# Reading the interface between a minibinder and an ABM domain protein

Target, an ABM domain-containing protein: MTVTLMWEARAVPGRGAELLAWARAQRLDAAPLRRETFTAPGDRVLVLTWWEGDGDGVPELPEPPAELLTRPVHRWRFTSLGVDAPPGGAGPLLGDAAPGGGAPRGGA

Starting binder, 77 residues: SEEEEARRMFDFLKELVDEAEEEELSEKDQQLFVLLMKLHLRHLEENGFPGLDEGEVAELRARVEAYIAKAAAKRAQ

Predicted structure:
């Protein structure tokens, strides 16, 4: 089981580069399977990290200095349903074949 | 709590939709916003929109779905 943790912060206008540098400098107590950093409109910095497990006790980036932010960090975790294969593969079987672990099948 | 989390997800989703409707996003930024919209909307739907006003939910959902459909139509060429 893989969980993805989203850490999203919006800097005070003009301080996005400072927030980005701050976020990239932060060390986590363990190495994630993958760490990817994005910039986005509105002076946003996103850091996505992937972890083995169910998401409990996942190391998280701390809060940046509050003066860098327009609002509190938006944190959210995704429960991965599996790795999808490229189009034409059998990826859904790996994700959707999991025993009813809370993944709804409505509409499809 | 579930209700506090749902409010944060709703507020974030609204923030994205408001910005996407007011600004012309690059194709790359549009794809990122659509991805985040889908993830947050699906999460809220799976949890039944706990603690959220049904009228506000219906309005925001309609705005989000319209935006996603517009983006998908461009790619279905």
């Amino acid at each position: 089981m893989t969980v993805t943790l989203m850490w999203e912060a919006r800097a005070v206008p003009g301080r996005g580069a400072e927030l980005l540098a701050w976020a990239r400098a932060q060390r986590l107590d363990a190495a994630p399977l993958r760490r990817e950093t994005f910039t986005a409109p509105g002076d946003r910095v996103l850091v996505l990290t992937w972890w083995e497990g169910d998401g409990d006790g996942v190391p998280e980036l701390p809060e940046p200095p509050a003066e860098l932010l327009t609002r509190p960090v938006h944190r959210w975790r995704f429960t991965s349903l599996g790795v999808d294969a490229p189009p034409g593969g059998a990826g859904p079987l790996l994700g959707d074949a999991a025993p009813g672990g809370g993944a709804p099948r409505g509409g499809a | 709590s579930e209700e506090e989390e749902a409010r944060r997800m709703f507020d974030f989703l609204k923030e994205l939709v408001d910005e996407a409707e007011e600004e012309e996003l690059s194709e790359k930024d549009q794809q990122l916003f659509v991805l985040l919209m889908k993830l947050h909307l699906r999460h809220l739907e799976e949890n039944g929109f706990p603690g959220l006003d049904e009228g506000e939910v219906a309005e925001l959902r309609a705005r989000v779905e319209a935006y996603i459909a517009k983006a998908a139509a461009k790619r279905a060429q």

The site lies mainly on the target's β-strands, which present hydrophobic M6, F38, L46, W76 and F78, along with H74 and charged E8, R10 and R44. Loops add P41 and R71. The binder meets this surface with helices 1 and 2 and the loop between them.

All structures and outcomes here are computed, not measured. Each step makes one or more replacements in the template, the best binder so far, and is judged against it.

## Helix 1 and the rim of the site

Problem 1. Binder E19 forms a salt bridge with target R44, and binder F33 rests against target P41. What does E19->H + F33->S do?

Solution. Computed binding goes down, and the binder can no longer be placed reliably. Histidine lacks the negative charge and serine the broad nonpolar face, so either loss could be responsible.

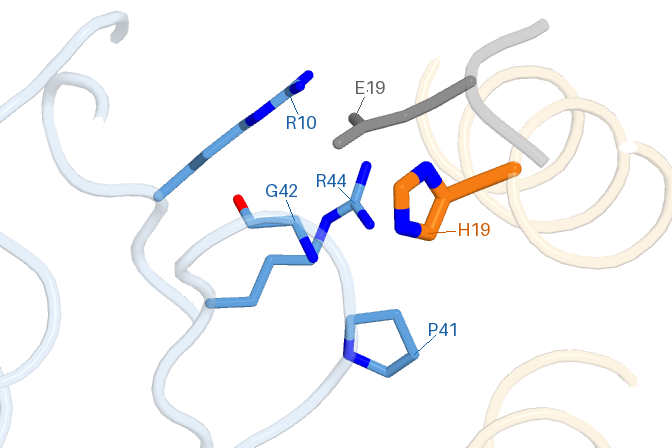
E19->H near target R10, P41 and R44, with the old side chain gray, the new one orange and target residues blue. Throughout, dashed lines are the polar contacts of just the one model drawn; some don't hold up in repeat predictions, and the text doesn't count them.

Problem 2. Binder F12, in helix 1, lies against target M6, E8 and H74. Can F12->M fill that role?

Solution. Predicted affinity is lower, with no dependable binding arrangement. Methionine is also hydrophobic, which suggests that the flat, rigid ring itself matters.

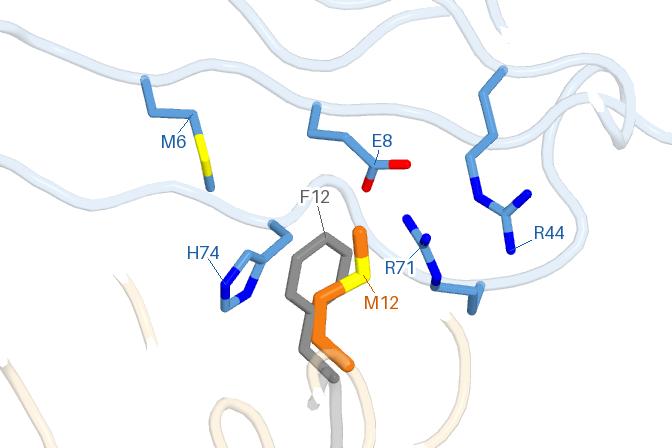
F12->M beside target M6, E8 and H74.

Problem 3. Binder E5, early in helix 1, only grazes target W76. What follows from E5->Q?

Solution. Computed binding is essentially unchanged, so the template stays. The binder repositions and glutamine leans more fully on W76, but the charge here seems to matter little.

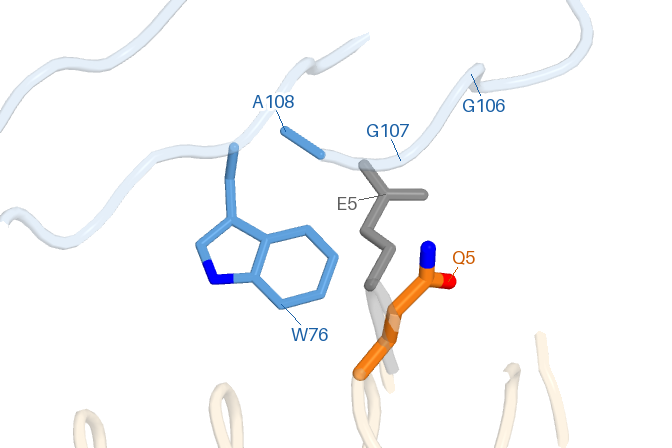
E5->Q beside target W76.

Problem 4. Binder E15 forms salt bridges with target R10, R44 and R71, while binder loop residue L25 touches target P41. How does E15->A + L25->F fare?

Solution. It underperforms in silico, and its placement is uncertain. Leaving the arginine cluster without this acid is a plausible cause, though the bulkier loop residue may contribute.

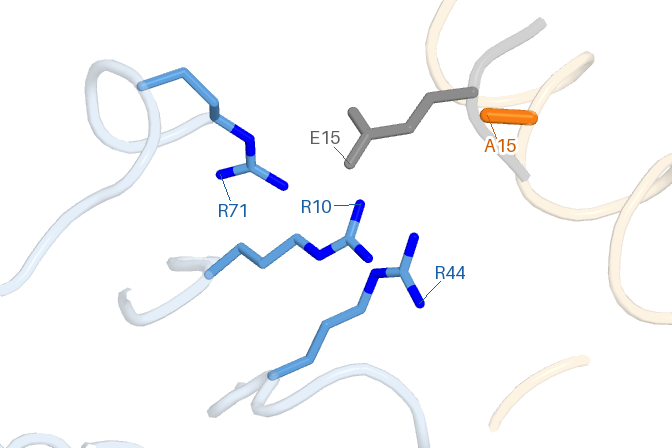
E15->A facing target R10, R44 and R71.

Problem 5. Binder M9 touches target H74 and W76, and binder F12 touches target M6, E8 and H74. What happens with M9->Q + F12->N?

Solution. Computed binding goes down, and no trustworthy complex emerges. Polar amides probably cover these surfaces poorly. Since replacing F12 alone is already costly, the effect at position 9 remains unknown.

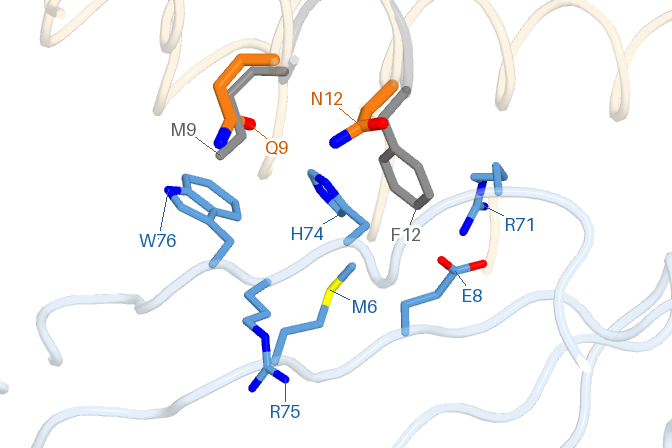
M9->Q + F12->N near target M6, E8, H74 and W76, with the variant laid onto the earlier design's pose.

## Helix 2 and the face of the sheet

Problem 6. Binder L39 contacts target W76 and F78. Binder H40 contacts target M6 and W76 and hydrogen-bonds to target H74. What does L39->I + H40->M change?

Solution. Predicted affinity is about level, and the template is retained. In a shifted arrangement, I39 touches F78, M40 touches W76 and F78, and binder F12 trades M6 for W76. The hydrogen bond appears dispensable, although gains and losses could be cancelling.

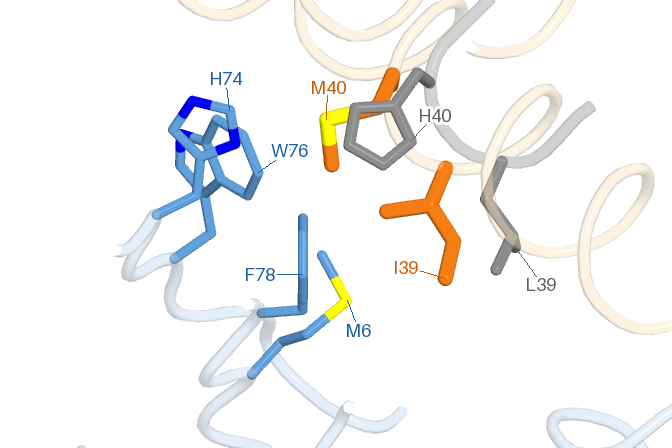
L39->I + H40->M among target M6, H74, W76 and F78.

Problem 7. Binder E46, in helix 2, makes no lasting contact with the target. Does E46->Q matter?

Solution. Computed binding holds about steady, as might be expected away from the interface, and the template stands. Glutamine also finds no partner. The binder does move, bringing its E15 near the like-charged target E8 without evident net cost.

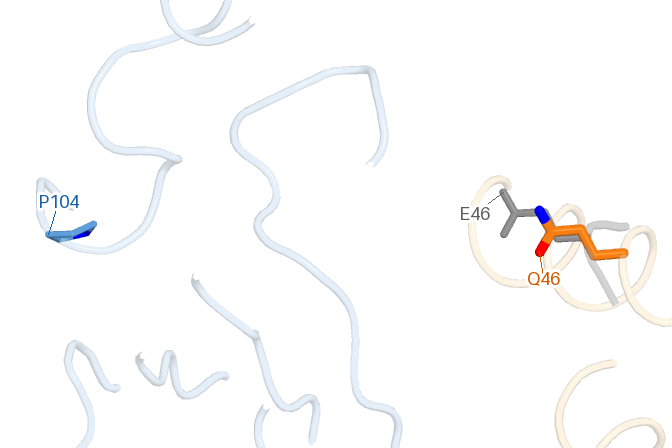
E46->Q with target P104.

Problem 8. Binder H40 contacts target M6 and W76 and hydrogen-bonds to target H74, while binder H43 touches W76. What is the effect of H40->L + H43->N?

Solution. The pair outperforms in silico and becomes the template. The binder resettles with L40 against target W76 and F78, and N43 against F78. Binder E5 gains a hydrogen bond to W76, and binder F12 now reaches that ring too. Leucine may suit the aromatic patch better than polar histidine, but neither replacement can be credited alone.

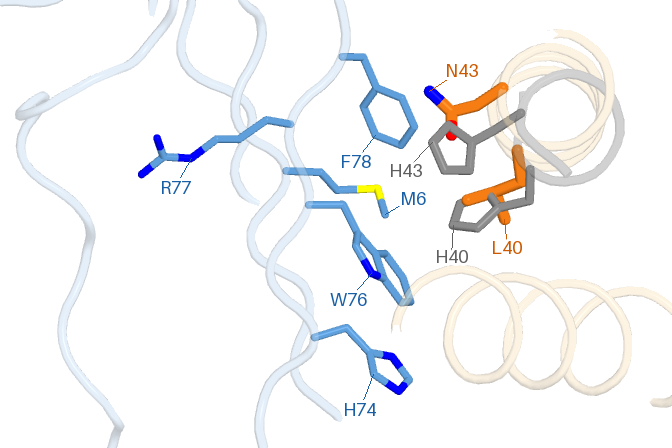
H40->L + H43->N beside target H74, W76 and F78.

Problem 9. Binder F33, in helix 2, rests against target P41. How does F33->L compare?

Solution. Predicted affinity is lower, although leucine still reaches P41. Proline rings often stack well against aromatic faces, and an aliphatic side chain may be a poorer match.

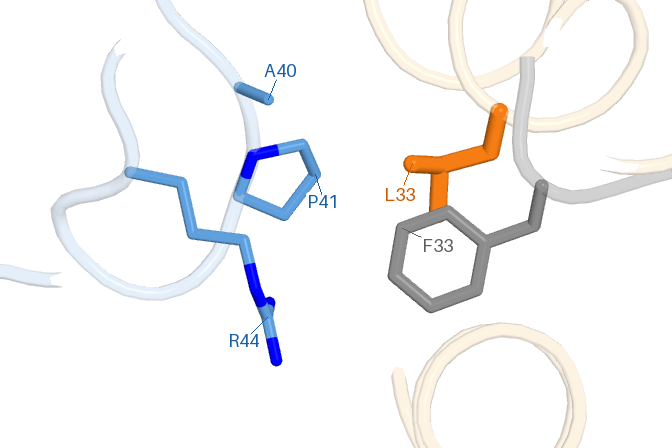
F33->L near target A40, P41 and R44.

Problem 10. In the current template, binder L39 touches target F78. What comes of L39->M?

Solution. Computed binding goes up, and M39 joins the template. Its partner is still F78, so the contacts alone do not explain the gain. A longer, flexible side chain may fit the sheet more closely.

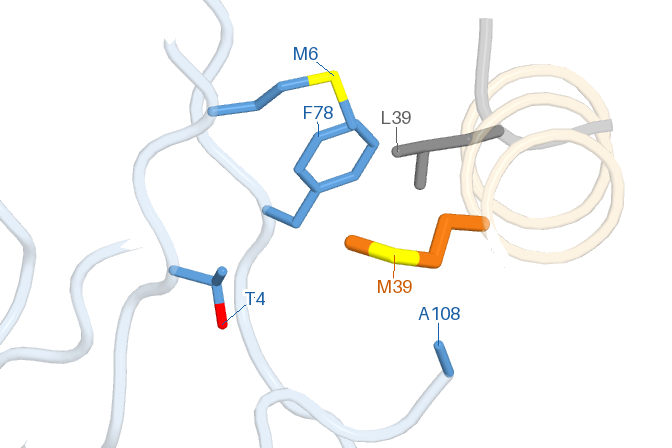
L39->M near target T4, M6 and F78.

Problem 11. Binder L36 touches target M6 and L46, while binder R75, in helix 3, has no regular partner on the target. How does L36->V + R75->A perform?

Solution. Predicted affinity is higher, and both replacements are carried forward. V36 keeps only M6, and A75 stays clear of the target. Binder M39 gains M6, while binder M9 loses target F78 and binder L35 loses target L94. The smaller valine may let helix 2 settle, but a contribution from A75 cannot be excluded.

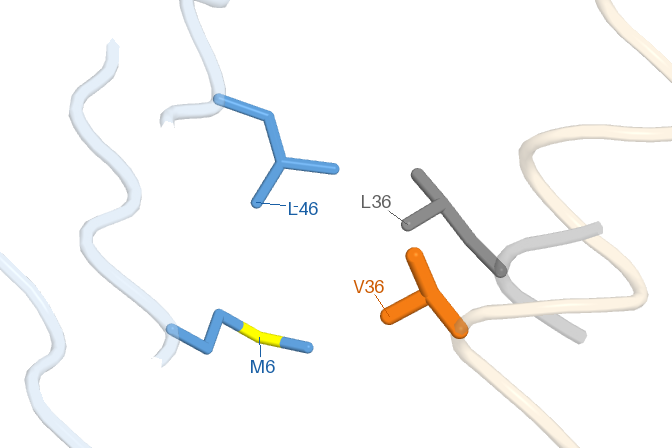
L36->V beside target M6 and L46.

## The P41 loop and the arginine cluster

Problem 12. Binder R8, in helix 1, brushes target V73, H74 and W76, and binder F33 lies on target P41. What does R8->P + F33->Y bring?

Solution. The variant performs much like the template in silico and is not adopted. P8 only skims W76. Y33 keeps P41 and adds a hydrogen bond to target R44, while binder M39 exchanges target M6 for L48. This fits an aromatic preference at position 33, though proline, which tends to disrupt helices, could mask a benefit.

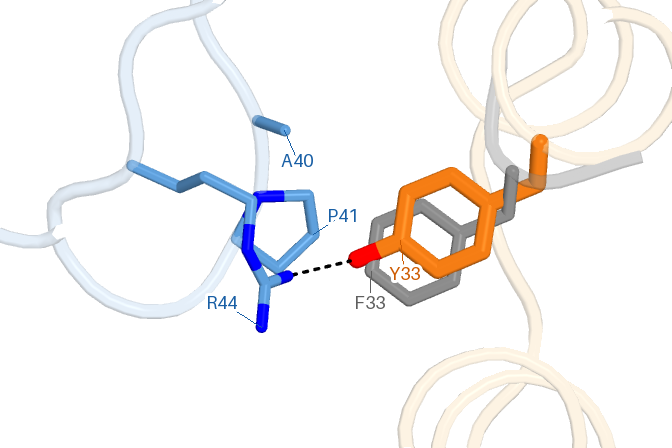
F33->Y near target A40, P41 and R44.

Problem 13. Binder E15 pairs with target R10, R44 and R71, and binder L25 touches target P41. What results from E15->L + L25->N?

Solution. Computed binding goes down sharply, and the binder has no reliable placement. Leucine cannot balance the arginines, and asparagine offers proline little nonpolar surface. As in step 4, both positions change together, so their costs cannot be separated.

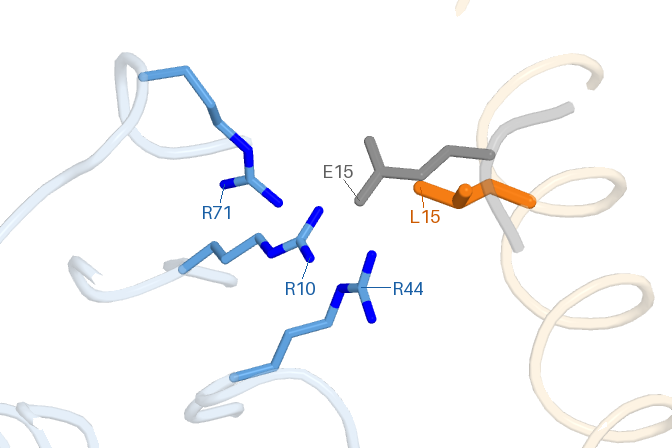
E15->L facing target R10, R44 and R71.

Problem 14. Binder D29, near the start of helix 2, touches target P41. Where does D29->Y lead?

Solution. It underperforms in silico, even though tyrosine touches target A40 as well as P41. The added contact does not account for this. The ring may crowd the loop, or the acid may be useful near a positively charged region.

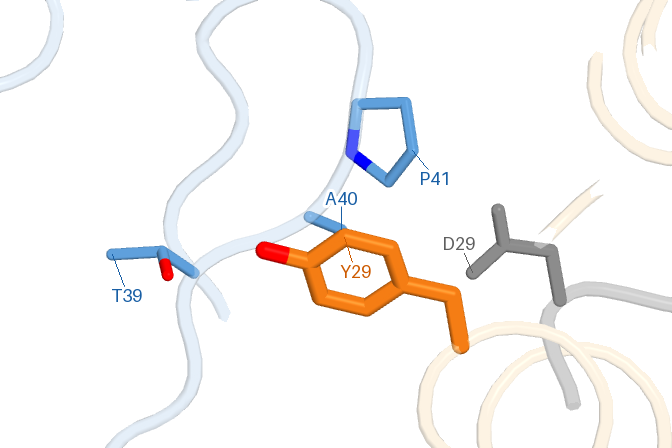
D29->Y beside target T39, A40 and P41.

## The aromatic patch and its neighbors

Problem 15. Binder L40 sits against target W76 and F78. What does L40->F do there?

Solution. Predicted affinity is lower. Phenylalanine keeps both partners, but binder L32 loses target L46. The larger ring may prop helix 2 away from the sheet.

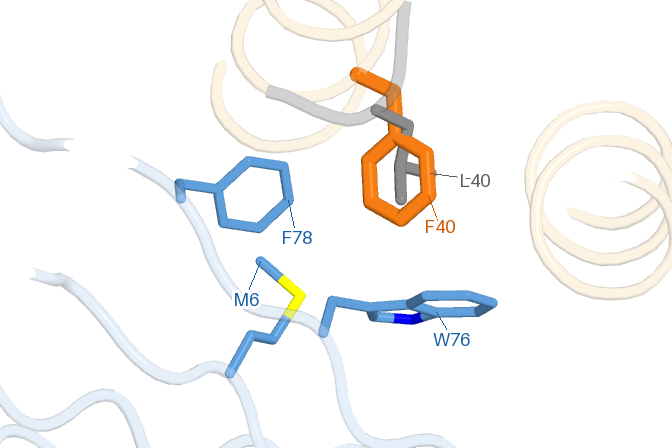
L40->F near target M6, W76 and F78.

Problem 16. Binder L32 contacts target F38 and L46, and binder L40 contacts target W76 and F78. How does L32->Y + L40->I fare?

Solution. Computed binding goes down. Y32 adds target A40 to its partners, while I40 keeps F78 but loses W76. Isoleucine's branching close to the backbone may limit its reach, or tyrosine may be too bulky.

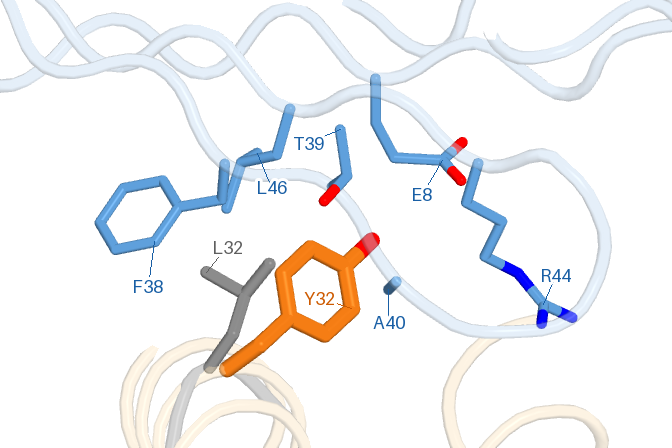
L32->Y near target F38, A40 and L46, with the old binder laid onto the new pose.

Problem 17. Binder E19 now forms salt bridges with target R10 and R44, and binder L40 lies against target W76 and F78. What is the result of E19->G + L40->F?

Solution. Predicted affinity is far lower. The binder shifts, G19 holds no contact, and F40 touches target M6, W76 and F78. L40->F alone costs less in step 15, so glycine probably adds to the damage by removing the salt bridges and loosening helix 1.

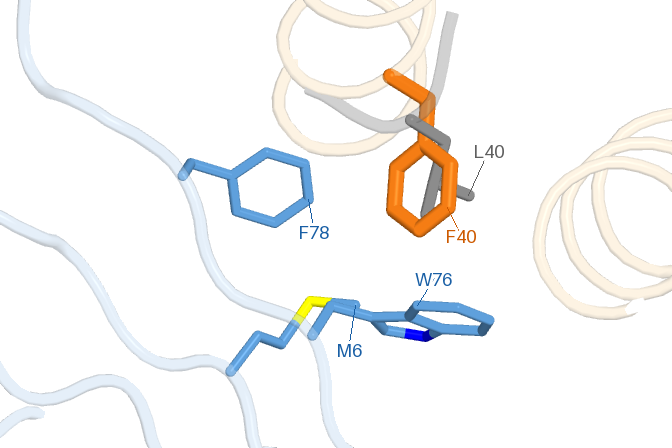
L40->F among target M6, W76 and F78.

## What this target wants

The best design is the template from step 11, carrying L36->V + L39->M + H40->L + H43->N + R75->A. It far outperforms the starting binder in silico, and its interface is modelled with confidence.

Final binder: SEEEEARRMFDFLKELVDEAEEEELSEKDQQLFVLVMKMLLRNLEENGFPGLDEGEVAELRARVEAYIAKAAAKAAQ

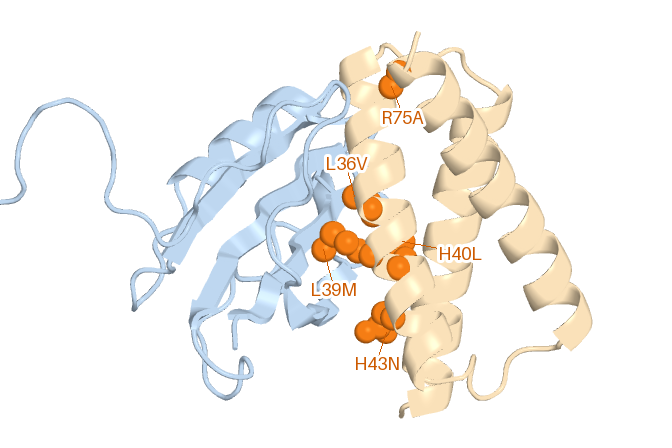
The whole final complex, with the target pale blue, the binder pale orange and side chains that differ from the start as orange spheres.

On helix 1, the predictions favor phenylalanine at binder position 12, against target E8, H74 and W76, with binder E5 and M9 also covering W76. They favor acids at binder positions 15 and 19, facing the target's R10, R44 and R71 cluster, although these are only tested alongside other replacements.

On helix 2, they favor moderately sized nonpolar side chains: binder L32 against target F38 and L46, V36 against M6, M39 across T4, M6 and F78, and L40 against W76 and F78. At the edge, binder N43 touches target F78, while binder R42, never varied, hydrogen-bonds to the backbone of target T79 and touches L81. Around target P41, they favor an aromatic ring at binder position 33, flanked by binder L25 and D29.

The predictions argue against removing the acids that face the arginines, giving up the rings at binder positions 12 and 33, or placing bulky aromatics at binder positions 29 and 40. Here, a close fit appears to count for more than extra contacts.